# Designing a Minibinder Against a Bacterial Polysaccharide Biosynthesis Protein

## The target and its site

The target is a polysaccharide biosynthesis protein from Eubacteriales, and the stretch used here may be one domain of it.

Target sequence: MEKLKICFTSSSGGHFNQLLILSEKYNEFEKFFITEKTNFSQQELKNEKKFMFNVINRKEKNFKKKFIRLSLSIFKILFKERPDLIISTGALITVPVCYIGKILGSKVIFIESFAKVNSPTLSGKLVIKIADEFIVQWKELEREYNNENKVKYGGTIY

The binder is a 63-residue minibinder: two helices joined by a loop.

Starting design: MKKEIEELEDEYYELAYKLQKKIKKPGNDPHGHYWEFFILRFILKVYLKKYKKKLKKLIKKLQ

The two are predicted to dock like this:
Amino acid sequence: MEKLKICFTSSSGGHFNQLLILSEKYNEFEKFFITEKTNFSQQELKNEKKFMFNVINRKEKNFKKKFIRLSLSIFKILFKERPDLIISTGALITVPVCYIGKILGSKVIFIESFAKVNSPTLSGKLVIKIADEFIVQWKELEREYNNENKVKYGGTIY
Amino acid sequence: MKKEIEELEDEYYELAYKLQKKIKKPGNDPHGHYWEFFILRFILKVYLKKYKKKLKKLIKKLQ
Repeated sequence: MEKLKICFTSSSGGHFNQLLILSEKYNEFEKFFITEKTNFSQQELKNEKKFMFNVINRKEKNFKKKFIRLSLSIFKILFKERPDLIISTGALITVPVCYIGKILGSKVIFIESFAKVNSPTLSGKLVIKIADEFIVQWKELEREYNNENKVKYGGTIY
Repeated sequence: MKKEIEELEDEYYELAYKLQKKIKKPGNDPHGHYWEFFILRFILKVYLKKYKKKLKKLIKKLQ
């Protein structure tokens, strides 16, 4: 059987730190990363297969055009790479990765932000609609995703 | 062809066994790291699905 291919995806900062910790547990699988380009992510992923994008701020001019261009690039990557599984630790950049990946046949696991103890993120609210597994790091947050049987308290990533 | 089916089964069970050995029961984790267990269990489901797809293709070739 072919190795299972996993796409690990996150925004920068704390989201990426958690992605790194998570990805180390699954080194026996074929993996690649879709994340934001920073000095830290470039260094940490130096020897990894990766696709990196400039950070996009929701409040900047031309956000809509930049987000559409990002989404088209993500489509091209996922169409070519065809990962079996997408694992996201959030945020904005991972929304198109999860949605496009689901459409193209990937399974989607989304892990809600460590930084949000008792309130859903926008990315979480959007991705839960199509996620195959949805993991929260705080018990209180499990209750905030009412009526979603797929939400699971998974403890913290550290 | 019969041998090919047996080889596919052996490959699947060997892989499933390796993954199951990595699964720790949630009740024994003092820090509540259940996310590792949930992800590994889901990975096993994905492998099962790929195995069934390969088996269907192999049976179709025998017809």

The site on the target mixes two kinds of surface. Strands supply a greasy floor of I6, L85, I87, I109 and I135, edged by charged residues: K107 and E133 on the strands, D84, D132 and K152 in nearby loops. To one side lies the N-terminal stretch M1 to L4; to another, the loop from Y153 to Y158. A target helix adds L22 and K25, followed by Y26, E28 and F29.

In the starting design, helix 2 of the binder covers most of this floor. W35 sits among L22, K25, I135, G154 and I157, while I39, F42, I43 and V46 continue along the strands. Helix 1 reaches the edge, with E11 at M1, L19 at F29 and K22 at E28.

Both the structures and the binding effects below are computed, the latter from a structure prediction model's scoring of the interface; nothing was measured. Each trial is compared with the template, meaning the best design so far.

## Trial 1: Y51W

Y51 lies late in helix 2, where it only grazed the target's M1. The swap exchanged one aromatic side chain for a larger one. The predicted effect was neutral, and the template stayed as it was. W51 made no lasting contact with the target, and the binder's K54 also let go of M1. With so little at stake at this position in the starting design, a flat result is unsurprising.

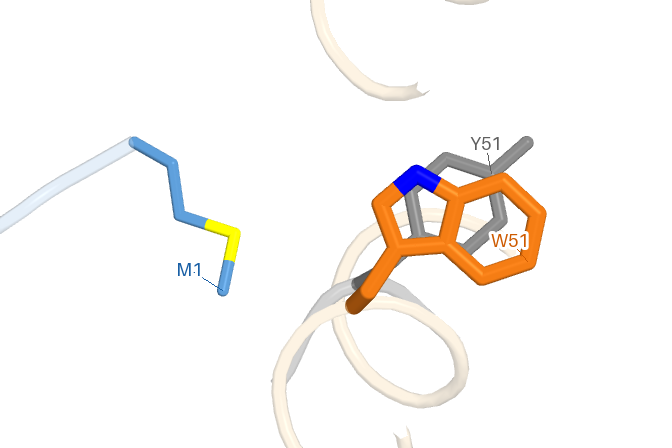
Y51W beside the target's M1, with the old side chain in gray, the new one in orange and the target's residue in blue. These views use one predicted model apiece and draw its polar contacts as dashes; the text counts only contacts that most of the models share.

## Trial 2: E11D

E11, on helix 1, touched the target's M1 and hydrogen-bonded to its backbone. Aspartate keeps the negative charge on a shorter side chain. By the score, the variant was level with the template, which was kept. D11 held the hydrogen bond but lost the broader contact with M1, as did K54. Keeping the acid probably preserved what mattered here.

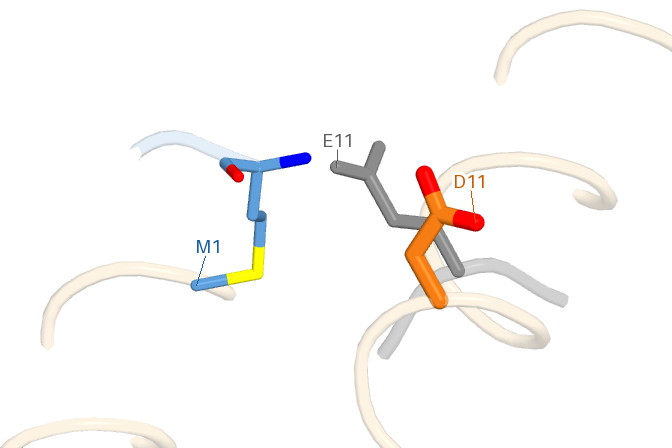
E11D beside the target's M1.

## Trial 3: F38I/K54E

F38, on helix 2, lay against the target's K152 and G154. K54, near the end of that helix, rested on M1. One swap replaced an aromatic residue with a smaller hydrophobic one; the other reversed a charge. The modelled interface improved, and the pair became the new template. I38 now met I135 as well as K152, a hydrophobic match that may have helped. E54 stayed on M1, though E11 lost its wider contact there. The two swaps were not separated, so neither can claim the gain.

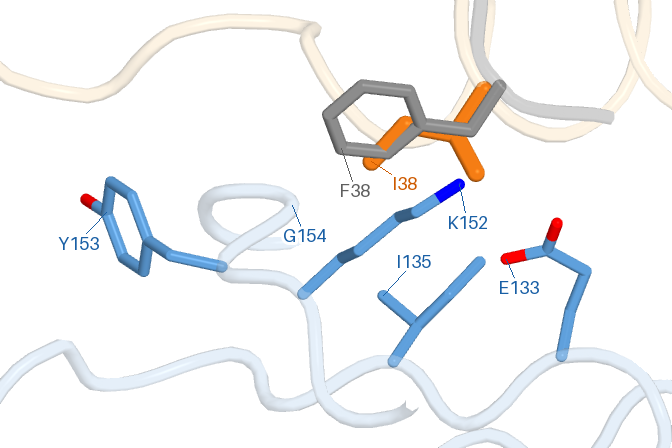
F38I beside the target's E133, I135, K152, Y153 and G154.

## Trial 4: K49R

K49, on helix 2, sat close to the target's K107, positive facing positive. Arginine keeps the charge on a larger side chain. The model saw no real difference in binding, so the template did not change. R49 remained near K107 with the same like-charge problem, and the binder's E36 lost a salt bridge with K25. A swap that preserves the charge would be expected to preserve the mismatch too.

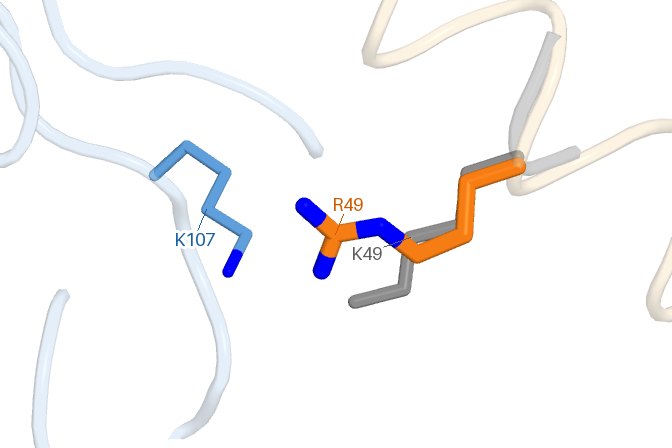
K49R beside the target's K107.

## Trial 5: F42K

F42, in the middle of helix 2, covered L85, K107, I109, D132 and E133 on the target. Lysine gives up the ring for a long, positively charged chain. Predicted binding was about the same, and the template was retained. K42 kept only I109 and E133, while W35 picked up I135. Attraction between lysine and the acidic E133 may have offset the lost hydrophobic cover.

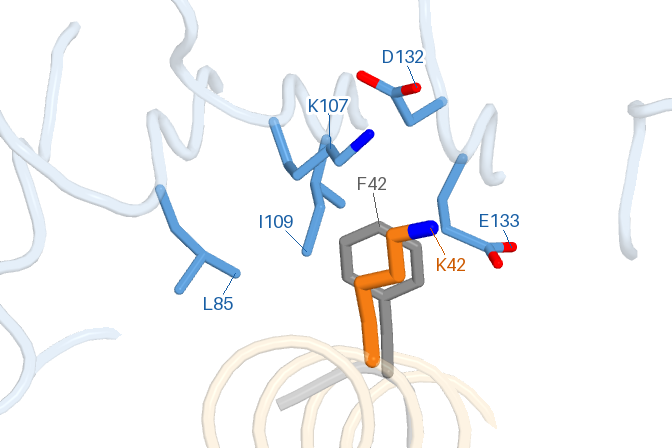
F42K beside the target's L85, K107, I109, D132 and E133.

## Trial 6: L15M/H33K/F42K/K49R

This trial joined the two preceding swaps to two new ones. L15, on helix 1, only brushed F29; H33, in the loop, lay against Y158. F42 and K49 had the contacts already described. The combination was superior by the score and became the template. M15 settled on F29, R49 now rested on K107, and K42 again met I109 and E133. K33 left Y158 and came near K25, a like charge. Since F42K and K49R had each been neutral alone, the gain probably came from the new swaps or from the combination; the trial cannot say which.

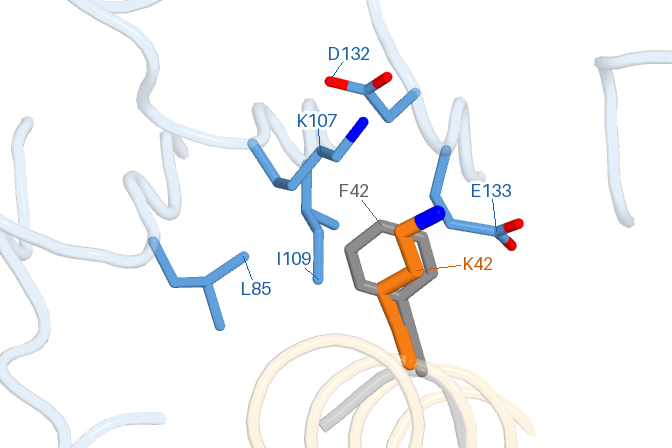
F42K beside the target's L85, K107, I109, D132 and E133.

## Trial 7: Y51Q

In the current template, Y51 made firmer contact with the target's M1. Glutamine replaces its ring with a smaller polar group. The variant was less likely to bind, by the model, and was dropped. Q51 still touched M1, but E11 lost its hydrogen bond to the M1 backbone and K50 lost its contact with that residue. An aromatic side chain may suit M1 better, which fits the neutral result for tryptophan.

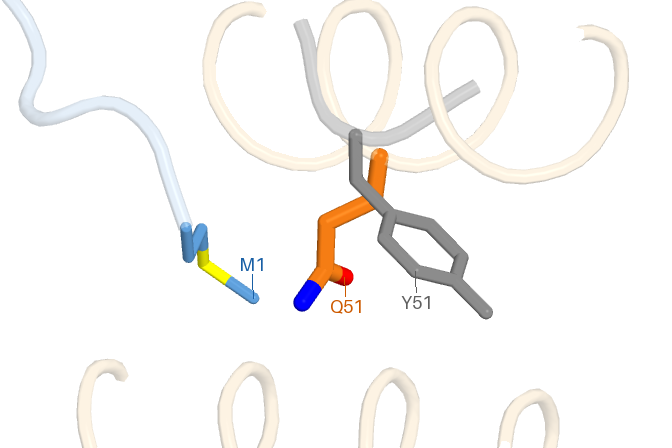
Y51Q beside the target's M1.

## Trial 8: E36L/K42R

E36, on helix 2, rested on the target's K25, and its own backbone hydrogen-bonded to Y26. K42 met I109 and E133. Leucine removes a charge at 36; arginine keeps one at 42. The pair was predicted to weaken binding, and the template stood. Yet L36 touched both K25 and Y26, and R42 gained a salt bridge with E133 and a hydrogen bond to the D132 backbone. R49 did come away from K107, but on balance the contacts do not explain the loss.

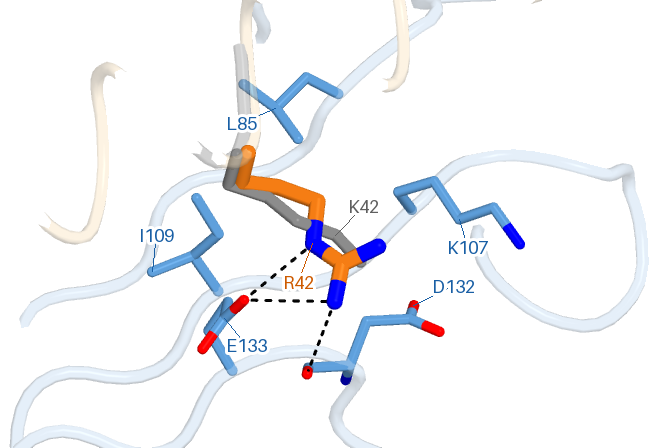
K42R beside the target's L85, K107, I109, D132 and E133.

## Trial 9: K22A/H31S/V46A/K61R

K22, on helix 1, formed a salt bridge with the target's E28. H31, in the loop, grazed Y158, and V46, on helix 2, covered L4, D84 and K107. K61 touched nothing steadily. The modelled interface deteriorated, and the four swaps were discarded together. A22 and S31 made no lasting contact, while A46 kept L4, gained L85 and lost D84 and K107. The missing salt bridge and the smaller side chain at 46 are both plausible causes.

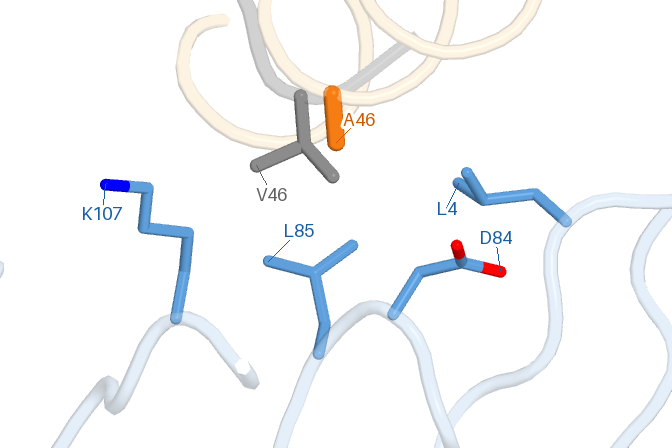
V46A beside the target's L4, D84, L85 and K107.

## Trial 10: L19F

L19, on helix 1, lay against the target's F29. Phenylalanine offers ring against ring, at the price of extra bulk. The predicted effect was negative, and leucine stayed in the template. F19 still met F29, but L40 lost Y26, V46 lost D84 and K50 lost M1. The larger side chain may have shifted the helices slightly, loosening contacts elsewhere.

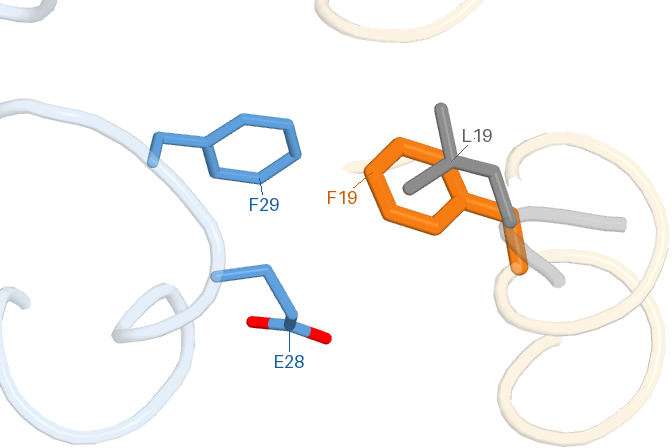
L19F beside the target's E28 and F29.

## Trial 11: E36A/E54M

E36 was still resting on K25. E54 touched M1 and hydrogen-bonded to the backbone of E2, despite sitting near that residue's like charge. Both swaps removed an acid. By the score, nothing much changed, and the template was kept. A36 lost K25 but kept its backbone hydrogen bond to Y26; M54 held on to M1 alone. At 54, relief from the repulsion by E2 may have paid for the lost hydrogen bond.

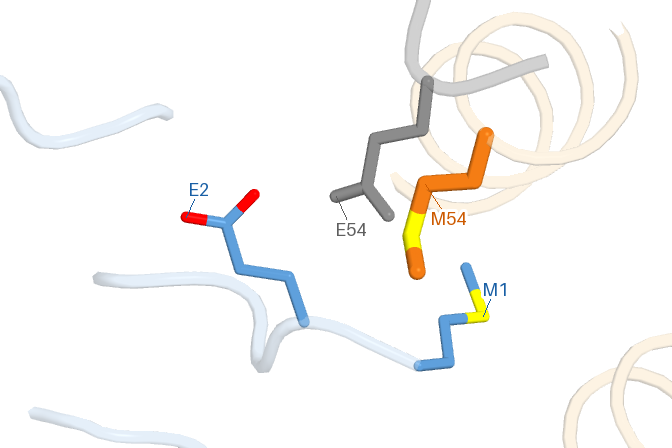
E54M beside the target's M1 and E2.

## Trial 12: Y13N/K22A

Y13, on helix 1, had no steady contact with the target, whereas K22 held its salt bridge with E28. Asparagine and alanine are both smaller, and alanine carries no charge. The double variant was inferior by the score and went no further. Neither new residue touched the target steadily, and E11, V46 and R49 each lost a contact. The broken salt bridge is the likelier cause, though Y13N was not tested apart from it.

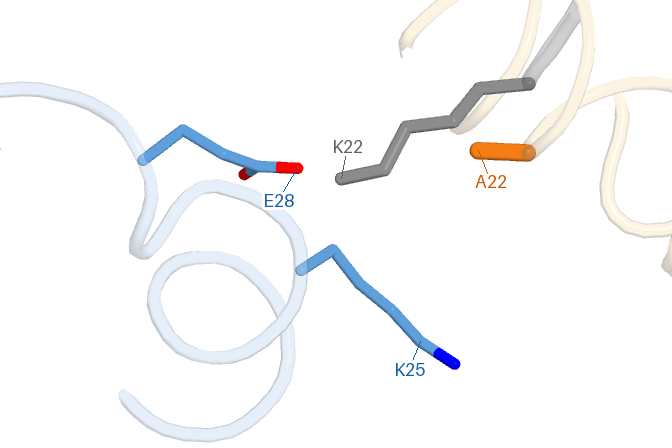
K22A beside the target's K25 and E28.

## Trial 13: E11W/I38N/E54V

E11 and E54 both served the N-terminal stretch, at M1 and E2, while I38 lay against I135 and K152. The swaps brought a bulky ring to 11, a polar amide to 38 and a small hydrophobic group to 54. Predicted binding fell sharply, and the template was untouched. The model could not settle on a reliable placement, so there are no new contacts to read. A polar residue facing I135 is one likely fault among three changes.

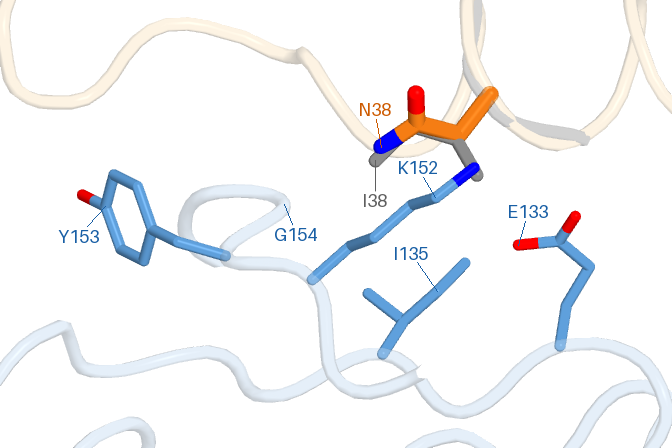
I38N beside the target's E133, I135, K152, Y153 and G154.

## Trial 14: Y34F/I38V/R49L/E54K

Y34, at the start of helix 2, touched Y153 and G154 and shared a backbone hydrogen bond with G154. I38, R49 and E54 were in their familiar places at I135 and K152, at K107, and at M1 and E2. The combination was far less likely to bind, by the model, and was rejected. F34 and V38 kept their predecessors' contacts. L49 hardly reached K107, and K54 lost the hydrogen bond to E2. These losses seem too small to account for so large a drop.

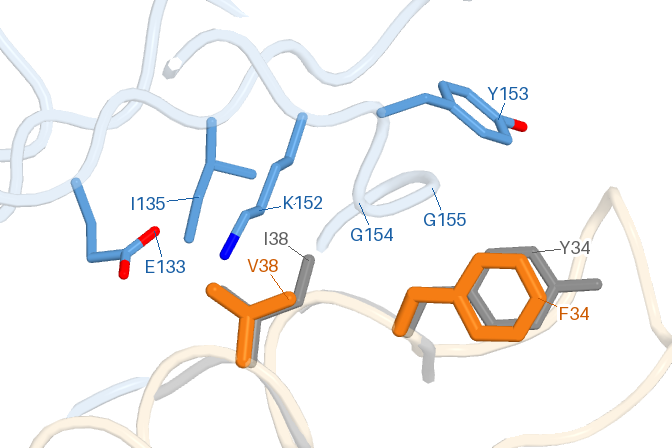
I38V and Y34F beside the target's E133, I135, K152, Y153, G154 and G155.

## Trial 15: K33E/Y34L/I38K

K33, in the loop, sat near the like charge of K25. Y34 and I38 still held Y153 and G154, and I135 and K152. The swaps reversed a charge, removed a ring and put a charge in place of a hydrophobic residue. The predicted effect was strongly negative, so the template stayed. E33 found no steady partner, L34 lost the backbone hydrogen bond with G154, and K38 still lay on I135 and K152. Lysine there faces both a greasy residue and a like charge, which probably contributed.

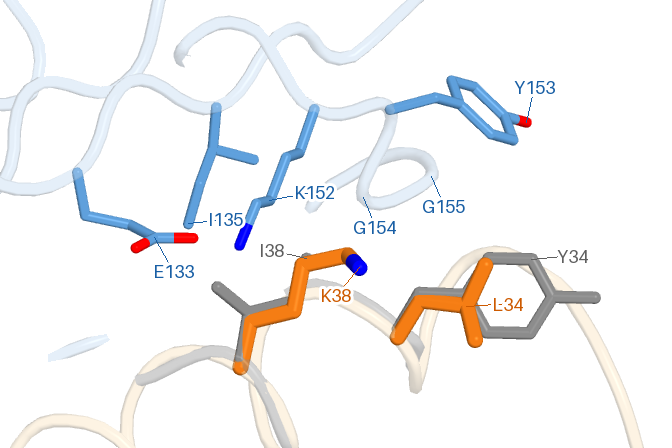
I38K and Y34L beside the target's E133, I135, K152, Y153, G154 and G155.

## Trial 16: L40I/V46A

L40, on helix 2, lay against the target's Y26, and V46 covered L4, D84 and K107. Isoleucine only reshapes the first; alanine trims the second. The model predicted weaker binding, and neither swap was kept. I40 still met Y26, while A46 again traded D84 and K107 for L85. The shrunken side chain at 46 is a reasonable suspect, though L40I was present too.

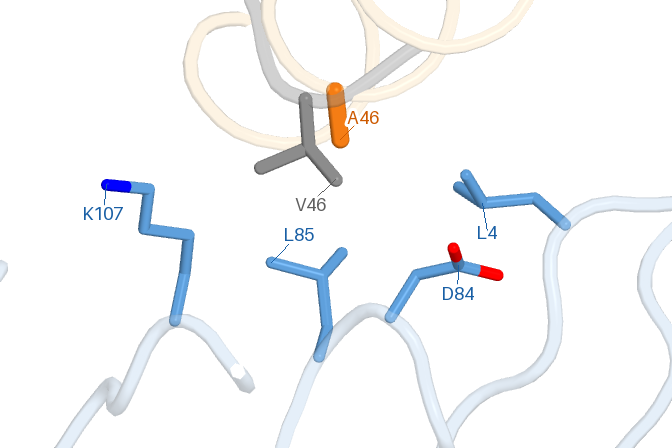
V46A beside the target's L4, D84, L85 and K107.

## Trial 17: L40G

Here L40 was changed alone, from leucine to glycine, which has no side chain and often loosens helices. The swap was predicted to strengthen binding and entered the template. G40 hardly met Y26, and I39 lost L22. In exchange, K22 hydrogen-bonded to the K25 backbone, K33 to the Y158 backbone, and E36 formed a salt bridge with K25. Removing bulk may have let these neighbors settle closer.

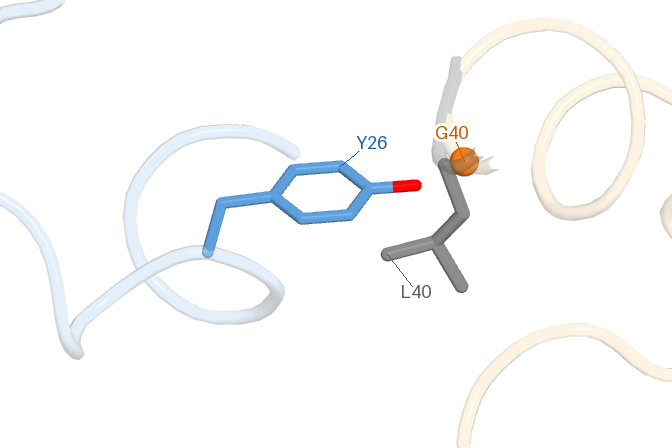
L40G beside the target's Y26.

## Trial 18: K2S/E11D/L19I

K2, near the binder's start, had no steady contact. E11 held M1 by contact and a hydrogen bond to its backbone, and L19 lay on F29. All three swaps were modest in size or character. The modelled interface improved again, and the trio was carried forward. D11 and I19 kept their predecessors' contacts, and Y12 newly met M1. That extra contact may have helped, but the gain cannot be assigned to one swap; E11D alone had been neutral in an earlier template.

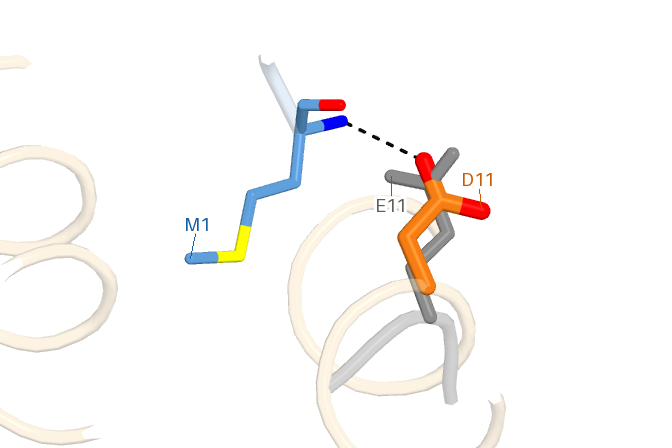
E11D beside the target's M1.

## Trial 19: K22A/Y34G/K42T/E54M

K22 now held both the K25 backbone and E28. Y34 held Y153 and G154, K42 paired with E133 and touched I109, and E54 hydrogen-bonded to the E2 backbone. Every swap shortened or neutralized a side chain, apart from methionine, which only neutralized. The variant was far inferior by the score, and the template survived. A22 touched nothing steadily, G34 hardly met G154, T42 kept only I109, and M54 just grazed M1. Losing two salt bridges at once probably hurt.

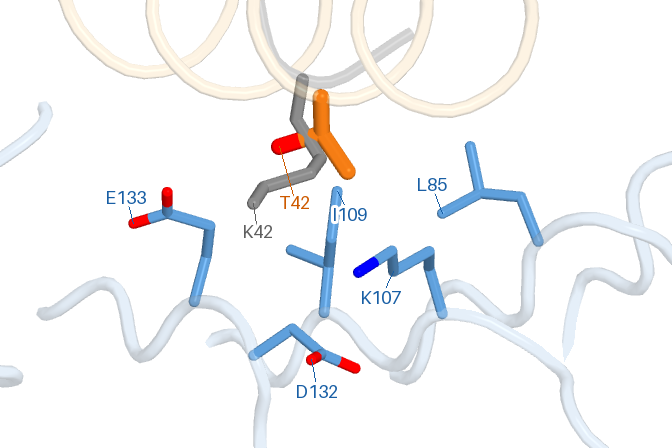
K42T beside the target's L85, K107, I109, D132 and E133.

## The best design

The template left by trial 18 is the overall best, and its predicted binding is far stronger than the starting design's.

Final design: MSKEIEELEDDYYEMAYKIQKKIKKPGNDPHGKYWEFIIGRKILKVYLRKYKKELKKLIKKLQ

It differs from the start by K2S, E11D, L15M, L19I, H33K, F38I, L40G, F42K, K49R and K54E.

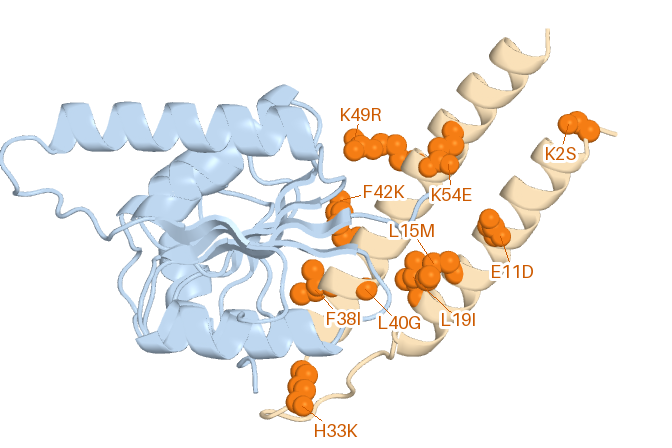
The whole final complex, with the target in pale blue, the binder in pale orange and the side chains that differ from the start as orange spheres.

## What this target wants from a binder

The predictions favor a hydrophobic helix 2 over the target's strands, with charges placed at its edges. Position 38 faces I135 and K152: isoleucine served well, while sets containing asparagine, lysine or even valine there did badly. Position 46 favors valine over alanine, which appeared only in losing sets. W35, I39 and I43 fill much of the remaining floor, but they were never varied, so their importance is inferred from contacts alone.

At the edges, a lysine at 22 suits E28, and every set that replaced it with alanine lost ground. A lysine at 42 suits E133, although phenylalanine had scored equally well early on. An acid at 11 suits the M1 backbone, and either length was accepted. Position 19 favors a branched aliphatic residue against F29 over a larger ring, and 51 favors an aromatic one near M1. Tyrosine at 34 is the safest choice beside Y153 and G154, since all its replacements came in sets that fell sharply.

The things to avoid are polar or charged groups facing I135, lost salt bridges and needless bulk: at 40, glycine outdid leucine. Position 54 remains unsettled, because its swaps always came in company. Contact lists are also an imperfect guide, as E36L/K42R showed by gaining contacts while its predicted binding fell.